Q: What is the target?

A: It is a NIL domain-containing protein from an unclassified Sphingopyxis, possibly just one domain of it.

Q: Here is the target sequence: MTRQFRIVAYPDPQTLPRIIGVFAQRSLIPATLAARLCDGMVQIEVGFDDLDPATAAIVTAKLHEAVLVASARCDVIENAEDGCGAPATPTAAAA

The starting binder is a nanobody, numbered sequentially along its chain: QVQLQESGGGLVQPGGSLRLSCAASGSTSGINLMGWYRQAPGKQRELVAAINRKGSADYADSVKGRFTISRDNAKNTVYLQMNSLKPEDTAVYYCTAVDKTEWTPYWGQGTQVTVSS

Folding the sequences together gives this model.
């Protein structure tokens, strides 16, 4: 099962290094990583092919503690086509 | 749904002070980040200050030392104290709020701040 973190953060040069550090501190290697500047904030997606639910919950909690992170959630994605293959197109979140 | 209502804008002389308020209403229990952006005529909207539910704040370099963001979680209200105002602070100031699990921020309608002699 593919798990994807969806993160909204401040547009700061330190944003990406700090967010990636949360995963690195737990020795996690993303299968996919995408970031974009949208509507005045940075939208970041970090995907994993095989991440247990307990670790996903811990990482989500750590992301919520970061001062540069406005939101973070982790979803399960069943058709994981975006590993080493073609780049995934992010789906816009419903608001 | 979340609705944001800004107040406190106006006209002020250089060196003066203003305090902006933004009250959030509706489904506010998950709101983590609240903050202020501003947009001057002909310029892109820029972050001014933001504060999360734990009270941790971040500021644009251009306002550090002059502006202070604070938050009343019980009232779901964020404040921006703007001191030592300069003409370059003239802009429409927008309140924003982000639910900790949502992708898209909520925006207020904006309040005008004008700093002029």
């Amino acid at each position: 099962m593919t798990r994807q973190f969806r993160i909204v953060a401040y547009p700061d040069p330190q944003t990406l290094p700090r967010i990636i550090g949360v995963f690195a501190q737990r020795s996690l290697i993303p299968a996919t990583l995408a970031a974009r500047l949208c509507d005045g904030m940075v939208q970041i997606e970090v995907g994993f092919d095989d991440l247990d639910p307990a670790t996903a919950a811990i990482v989500t909690a750590k992301l919520h503690e970061a001062v540069l992170v406005a939101s973070a959630r982790c979803d399960v994605i069943e058709n994981a086509e975006d590993g080493c293959g073609a780049p995934a197109t992010p789906t816009a979140a419903a608001a | 749904q979340v609705q944001l209502q800004e107040s406190g804008g106006g006209l002020v002389q250089p060196g003066g002070s203003l305090r902006l308020s933004c009250a959030a209403s509706g489904s506010t229990s998950g709101i983590n980040l609240m903050g202020w952006y501003r947009q001057a005529p002909g310029k892109q909207r820029e972050l001014v200050a933001a504060i999360n539910r734990k009270g941790s704040a971040d500021y644009a370099d251009s306002v550090k030392g002059r502006f202070t963001i604070s938050r009343d979680n019980a009232k779901n209200t964020v404040y921006l104290q703007m001191n030592s105002l300069k003409p370059e602070d003239t802009a429409v100031y927008y309140c924003t709020a982000v639910d900790k699990t949502e992708w898209t921020p909520y925006w207020g309608q904006g309040t005008q701040v004008t700093v002029s002699s």

Where is the site?

A: It spans target strand residues such as V8, M41 and A70, loop residues such as Y10, D12 and L68, and helical H64 and E65. All structures and binding effects here are computed predictions, not laboratory measurements. Each design is compared with the template, the best one so far.

Q: Can the W103D design out-bind the starting template?

A: No, it is predicted to fall short. In CDR3, W103 lies against target R6, I7, V8 and Q43, hydrogen-bonding to Q43. With aspartate, the binder cannot be placed reliably. A charge may be unwelcome beside the nonpolar V8.

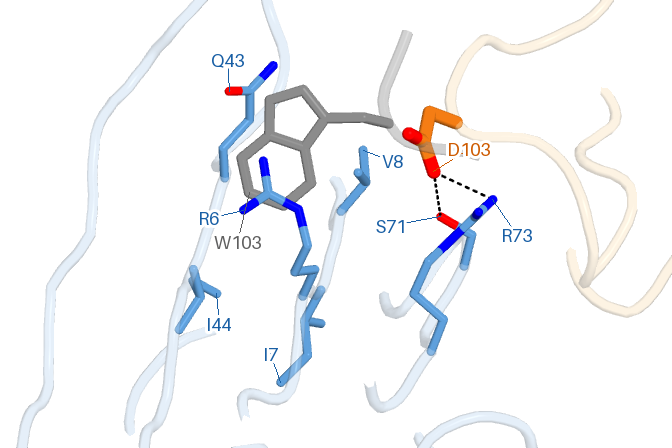
W103D near target R6, V8 and Q43, with the old side chain gray, the new one orange and target residues blue. The close-ups each come from a single predicted structure, whose polar contacts are dashed; the discussion ignores those that don't recur across predictions.

Q: Good or bad for binding: L33A?

A: Good, by prediction, and it becomes the template. This CDR1 alanine keeps leucine's contacts with target Y10 and A70. Less bulk may fit better, although some contacts elsewhere are lost.

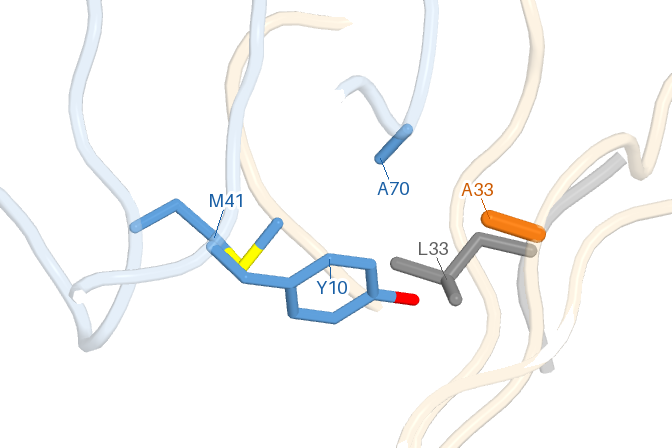
L33A beside target Y10, M41 and A70.

Q: Does S56A bind more tightly than the template?

A: No, predicted binding is essentially unchanged. Either CDR2 side chain rests on target V67, suggesting that the hydroxyl adds little. Serine stays.

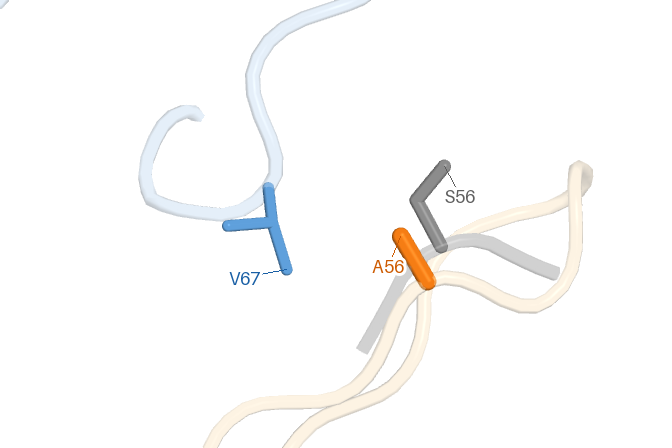
S56A beside target V67.

Q: Is W103P bad news for binding?

A: No, it is modelled as neither good nor bad, so tryptophan stays. Proline gives up packing against target R6, V8, Q43 and E45, but binder K100 and E102 gain backbone hydrogen bonds, which may compensate.

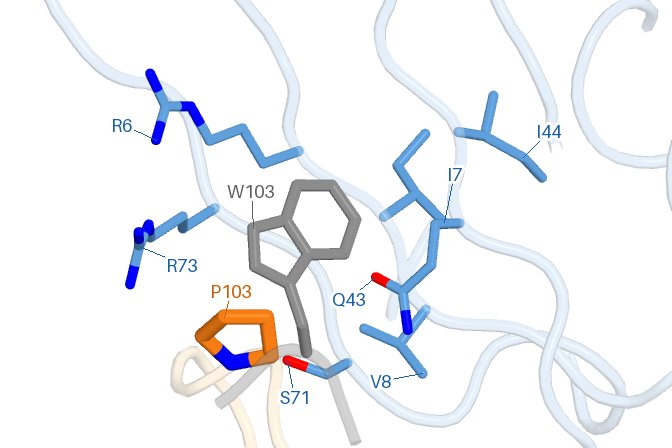
W103P near target R6, V8 and Q43.

Q: Does S56V tend to improve or spoil binding?

A: It seems to do neither in the predictions, and is dropped. Valine meets target V67 just as serine does, and new contacts elsewhere with target H64 and E65 bring no clear benefit.

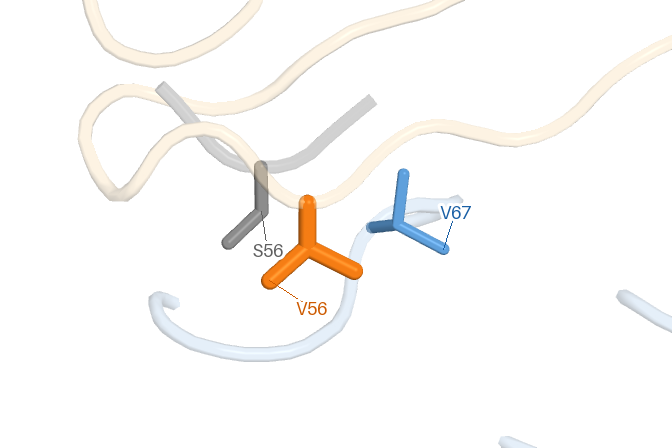
S56V next to target V67.

Q: Which way does binding move with N52Q?

A: Neither way, as computed, so the template stands. In CDR2, N52 only grazes the target. The longer glutamine hydrogen-bonds to the backbone of target H64, A66 and V69, perhaps at an offsetting cost in flexibility.

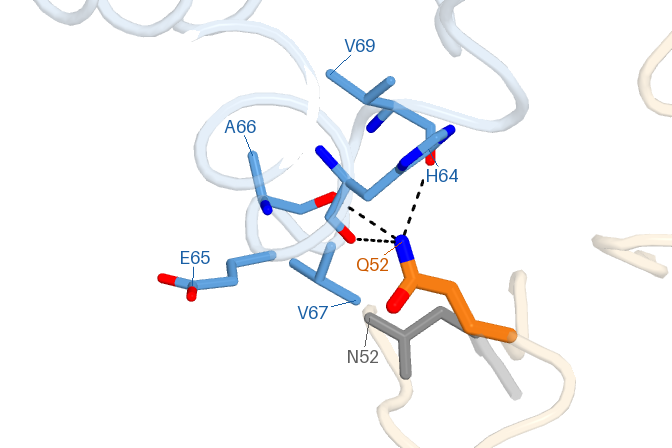
N52Q near target H64, A66 and V69.

Q: Can G35L+T104K out-bind the template?

A: No, it is predicted to fall far short. Binder G35 lies just within reach of target Y10, and binder T104 of target D39 and Q43. The design has no dependable pose. Leucine may crowd the interface, but either swap could be responsible.

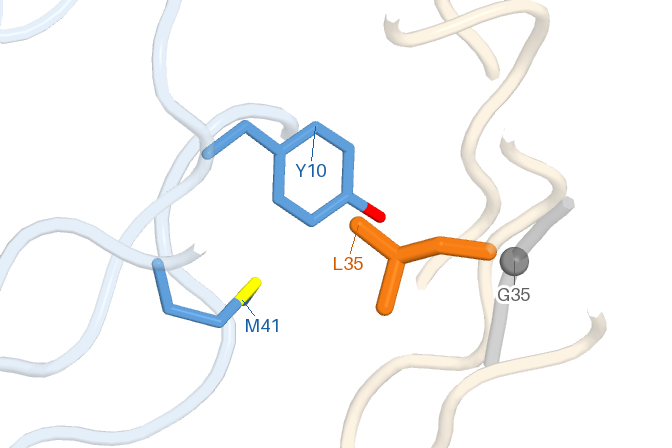
G35L near target Y10 and M41.

Q: Good or bad for binding: N32Y?

A: Neither, by prediction, so asparagine stays. This CDR1 swap trades a hydrogen bond to the backbone of target A70 for packing against target H64 and S71, apparently an even exchange.

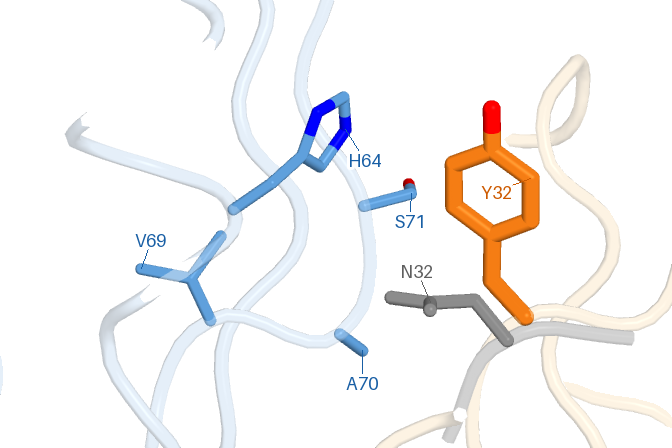
N32Y near target H64, A70 and S71.

Q: Does W103L bind more tightly than the template?

A: Yes, it is predicted to, and it becomes the template. Leucine keeps target R6 and V8 while exchanging Q43 and E45 for R73. A compact nonpolar group may suit the valine and the arginines' hydrocarbon stems. Binder N52 also gains a hydrogen bond to the backbone of target E65.

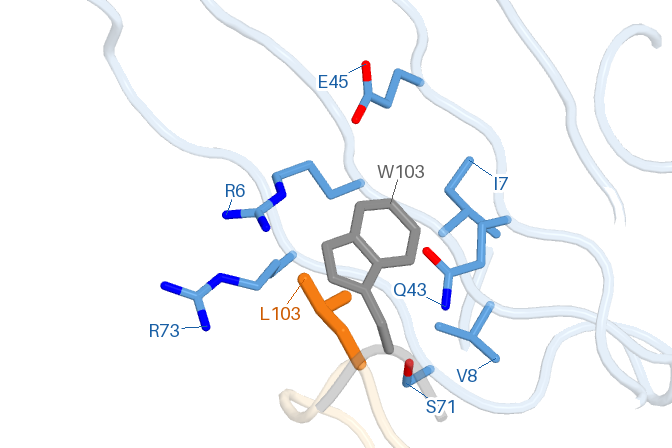
W103L among target R6, V8 and R73.

Q: Is A33V+A50S+K100D+L103Y bad news for binding?

A: Yes, the prediction is very bad news. The template's residues here touch target Y10, A70, H64 and the patch around V8, while the design finds no convincing placement. No single swap can be blamed.

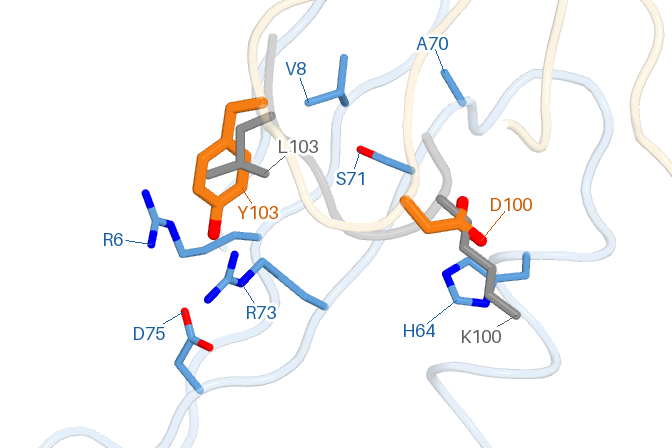
L103Y+K100D laid onto the earlier pose, near target V8, H64 and R73.

Q: Does N52D tend to improve or spoil binding?

A: It tends to spoil predicted binding. Aspartate loses the hydrogen bond to the backbone of target E65 and only brushes V67. Unlike asparagine, it cannot donate to a backbone carbonyl, which may matter in this pose.

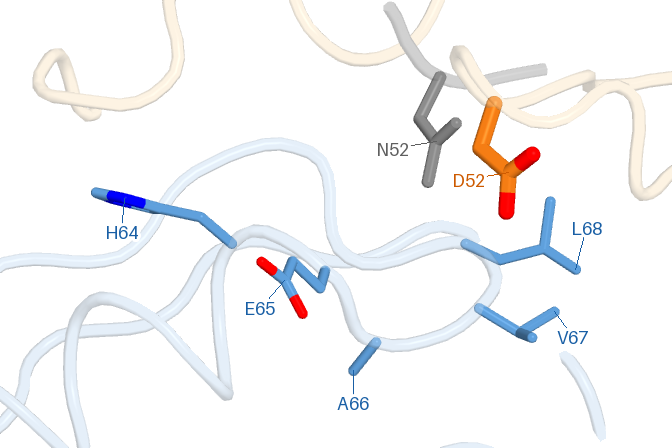
N52D near target E65, V67 and L68.

Q: Which way does binding move with K100I?

A: No change is predicted, and lysine stays. Isoleucine preserves the packing on target H64 and the main-chain hydrogen bonds with H64 and A72, so the charge at this CDR3 position seems dispensable.

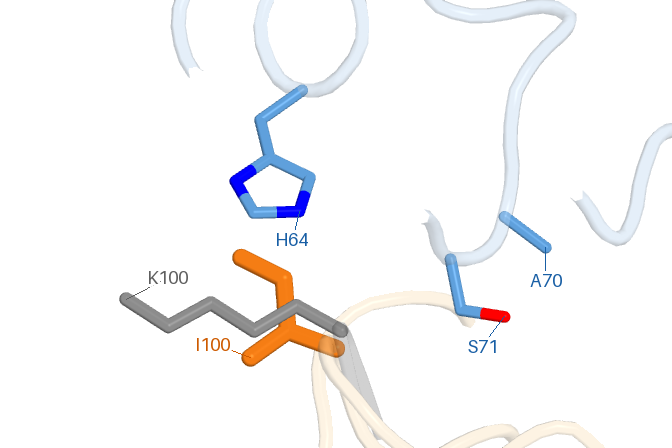
K100I near target H64, A70 and S71.

Q: Can A33Y+A57T+D99N+T101D out-bind the template?

A: No, it falls short in the predictions. Binder Y33 still meets target Y10 and A70, and the other three positions make little contact before or after. CDR2 loses contacts with target E65 and V67, a possible cause that cannot be traced to one swap.

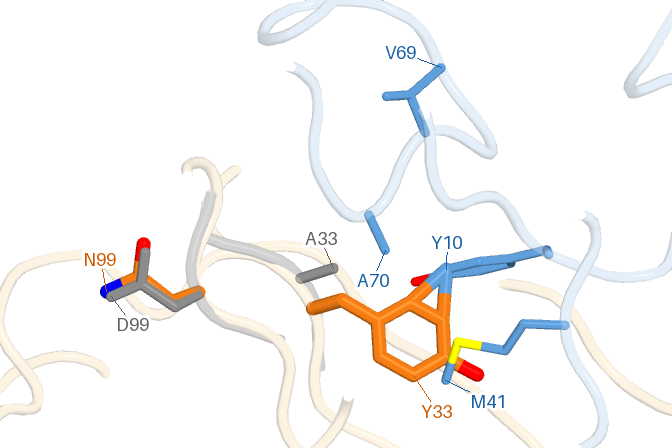
A33Y+D99N near target Y10, M41 and A70.

Q: Good or bad for binding: A50W+A57P+V98T+K100R?

A: Very bad, as modelled, so the template stands. In the template, binder A50, V98 and K100 rest on target Y10, A70 and H64 respectively, and binder A57 skims target V67. The design yields no trustworthy pose. Tryptophan may be too large beside Y10, but its effect is not isolated.

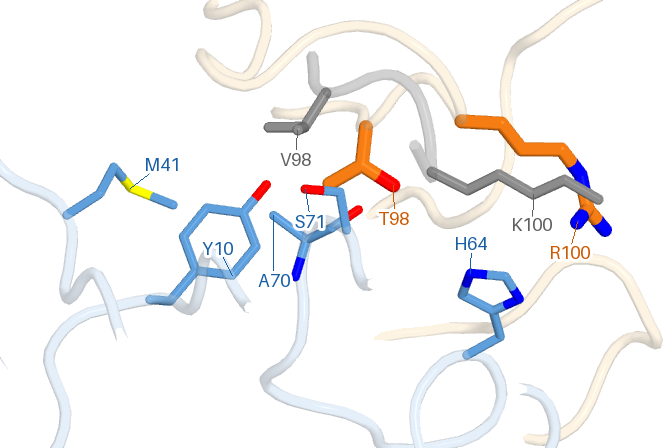
K100R+V98T near target M41, H64 and A70.

Q: Does D58Y+T101Y bind more tightly than the template?

A: Yes, predicted binding is tighter, and both swaps enter the template. In CDR2, D58 holds a negative charge near target D12. Tyrosine replaces that likely repulsion with a hydrogen bond and still lies against target V67 and L68. Binder position 101 makes scant contact either way, though the two effects are not separated.

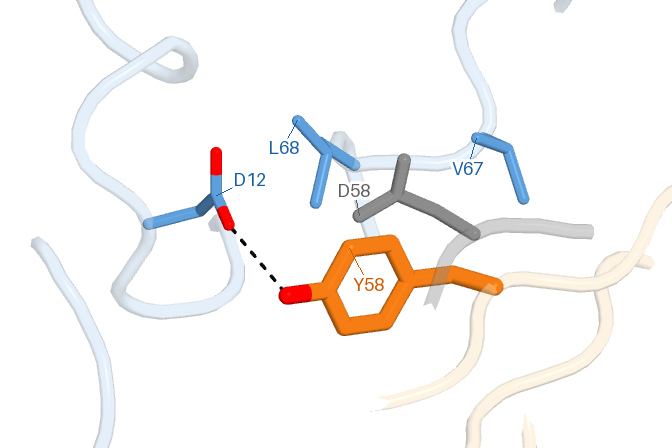
D58Y beside target D12, V67 and L68.

Q: Is A50R+S56A bad news for binding?

A: Yes, predicted binding is far weaker. The CDR2 arginine keeps alanine's contact with target Y10 and bonds to the backbone of V67, but binder N32 loses hydrogen bonds to target H64 and S71. Since S56A alone ties on an earlier template, arginine is the likelier cause.

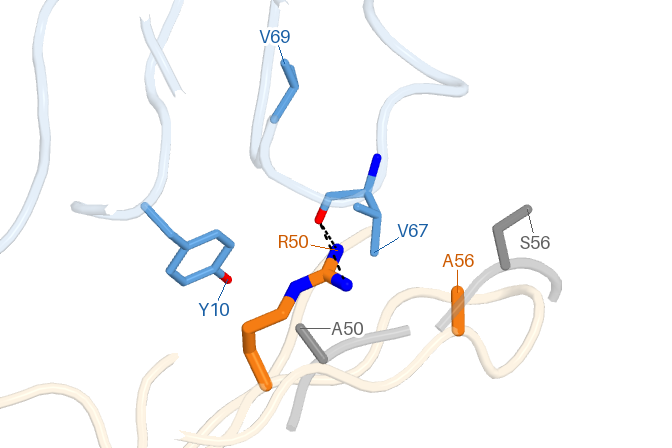
A50R+S56A near target Y10, V67 and V69.

Q: Does N52D+K54R+A57T+V98Y tend to improve or spoil binding?

A: It improves predicted binding greatly, and all four swaps enter the template. In CDR3, Y98 adds target M41 to valine's contacts with V8 and A70, plausibly covering more nonpolar surface. Binder D52 and R54, at formerly marginal positions, hydrogen-bond to the backbone of target L68 and E65 respectively, while binder T57 remains peripheral.

The pose shifts, which may explain why N52D is accommodated here despite its earlier setback. No swap earns the credit alone.

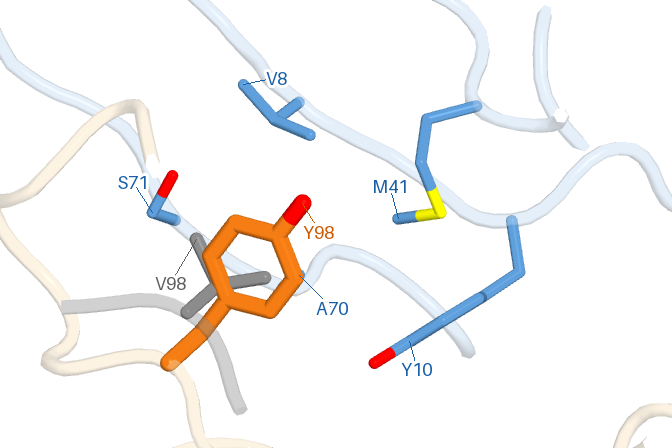
V98Y among target V8, M41 and A70.

Q: Which way does binding move with A50L?

A: Sharply downward, by prediction. Alanine sits against target Y10, and with leucine no reliable pose emerges. Together with the designs carrying tryptophan or arginine here, this suggests there is little room.

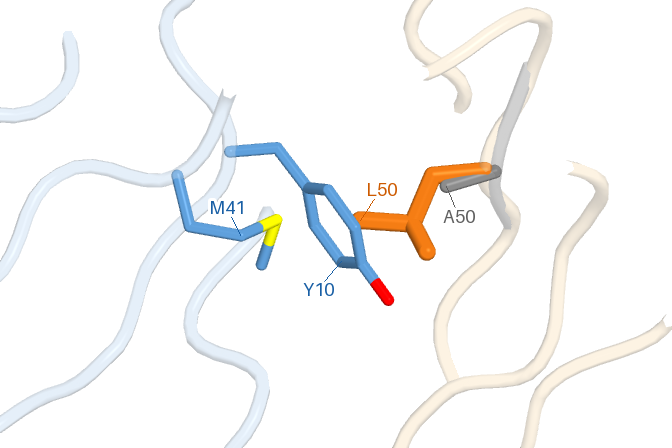
A50L laid onto the earlier pose, near target Y10 and M41.

Q: Which design comes out best?

A: The one carrying L33A+N52D+K54R+A57T+D58Y+V98Y+T101Y+W103L, predicted to bind far better than the start. Its sequence is: QVQLQESGGGLVQPGGSLRLSCAASGSTSGINAMGWYRQAPGKQRELVAAIDRRGSTYYADSVKGRFTISRDNAKNTVYLQMNSLKPEDTAVYYCTAYDKYELTPYWGQGTQVTVSS

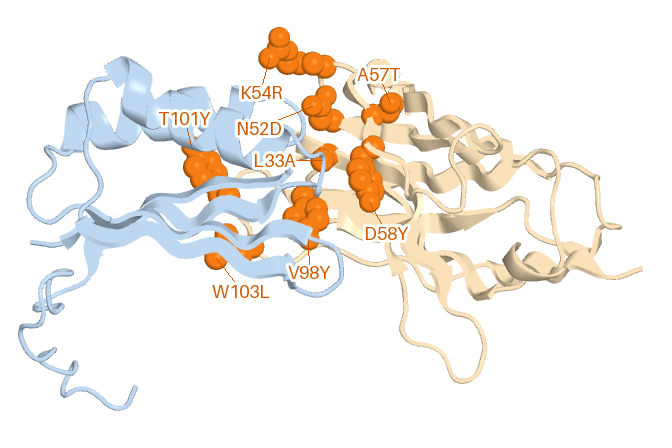
The final complex, with the target pale blue, the binder pale orange and changed side chains as orange spheres.

Q: What does this target want from a binder?

A: The predictions favor small side chains at binder positions 33 and 50, against target Y10. They favor leucine at 103, against target R6, V8 and R73. Tyrosines, each introduced alongside other swaps, appear to suit binder 98, over target V8, M41 and A70, and binder 58, which ends up on target Y10, P11 and L68.

Around that core, binder N32, Y37, D52 and R54 hydrogen-bond to the target's backbone, and framework R45 forms a salt bridge with target D39. Binder residues 100 to 102 add hydrogen bonds involving the main chain, and positions 56 and 100 tolerate the nonpolar swaps tried singly.

The predictions argue against bulk at binder position 50, aspartate at 103, aspartate at 52 without its accompanying swaps, and probably a negative charge near target D12.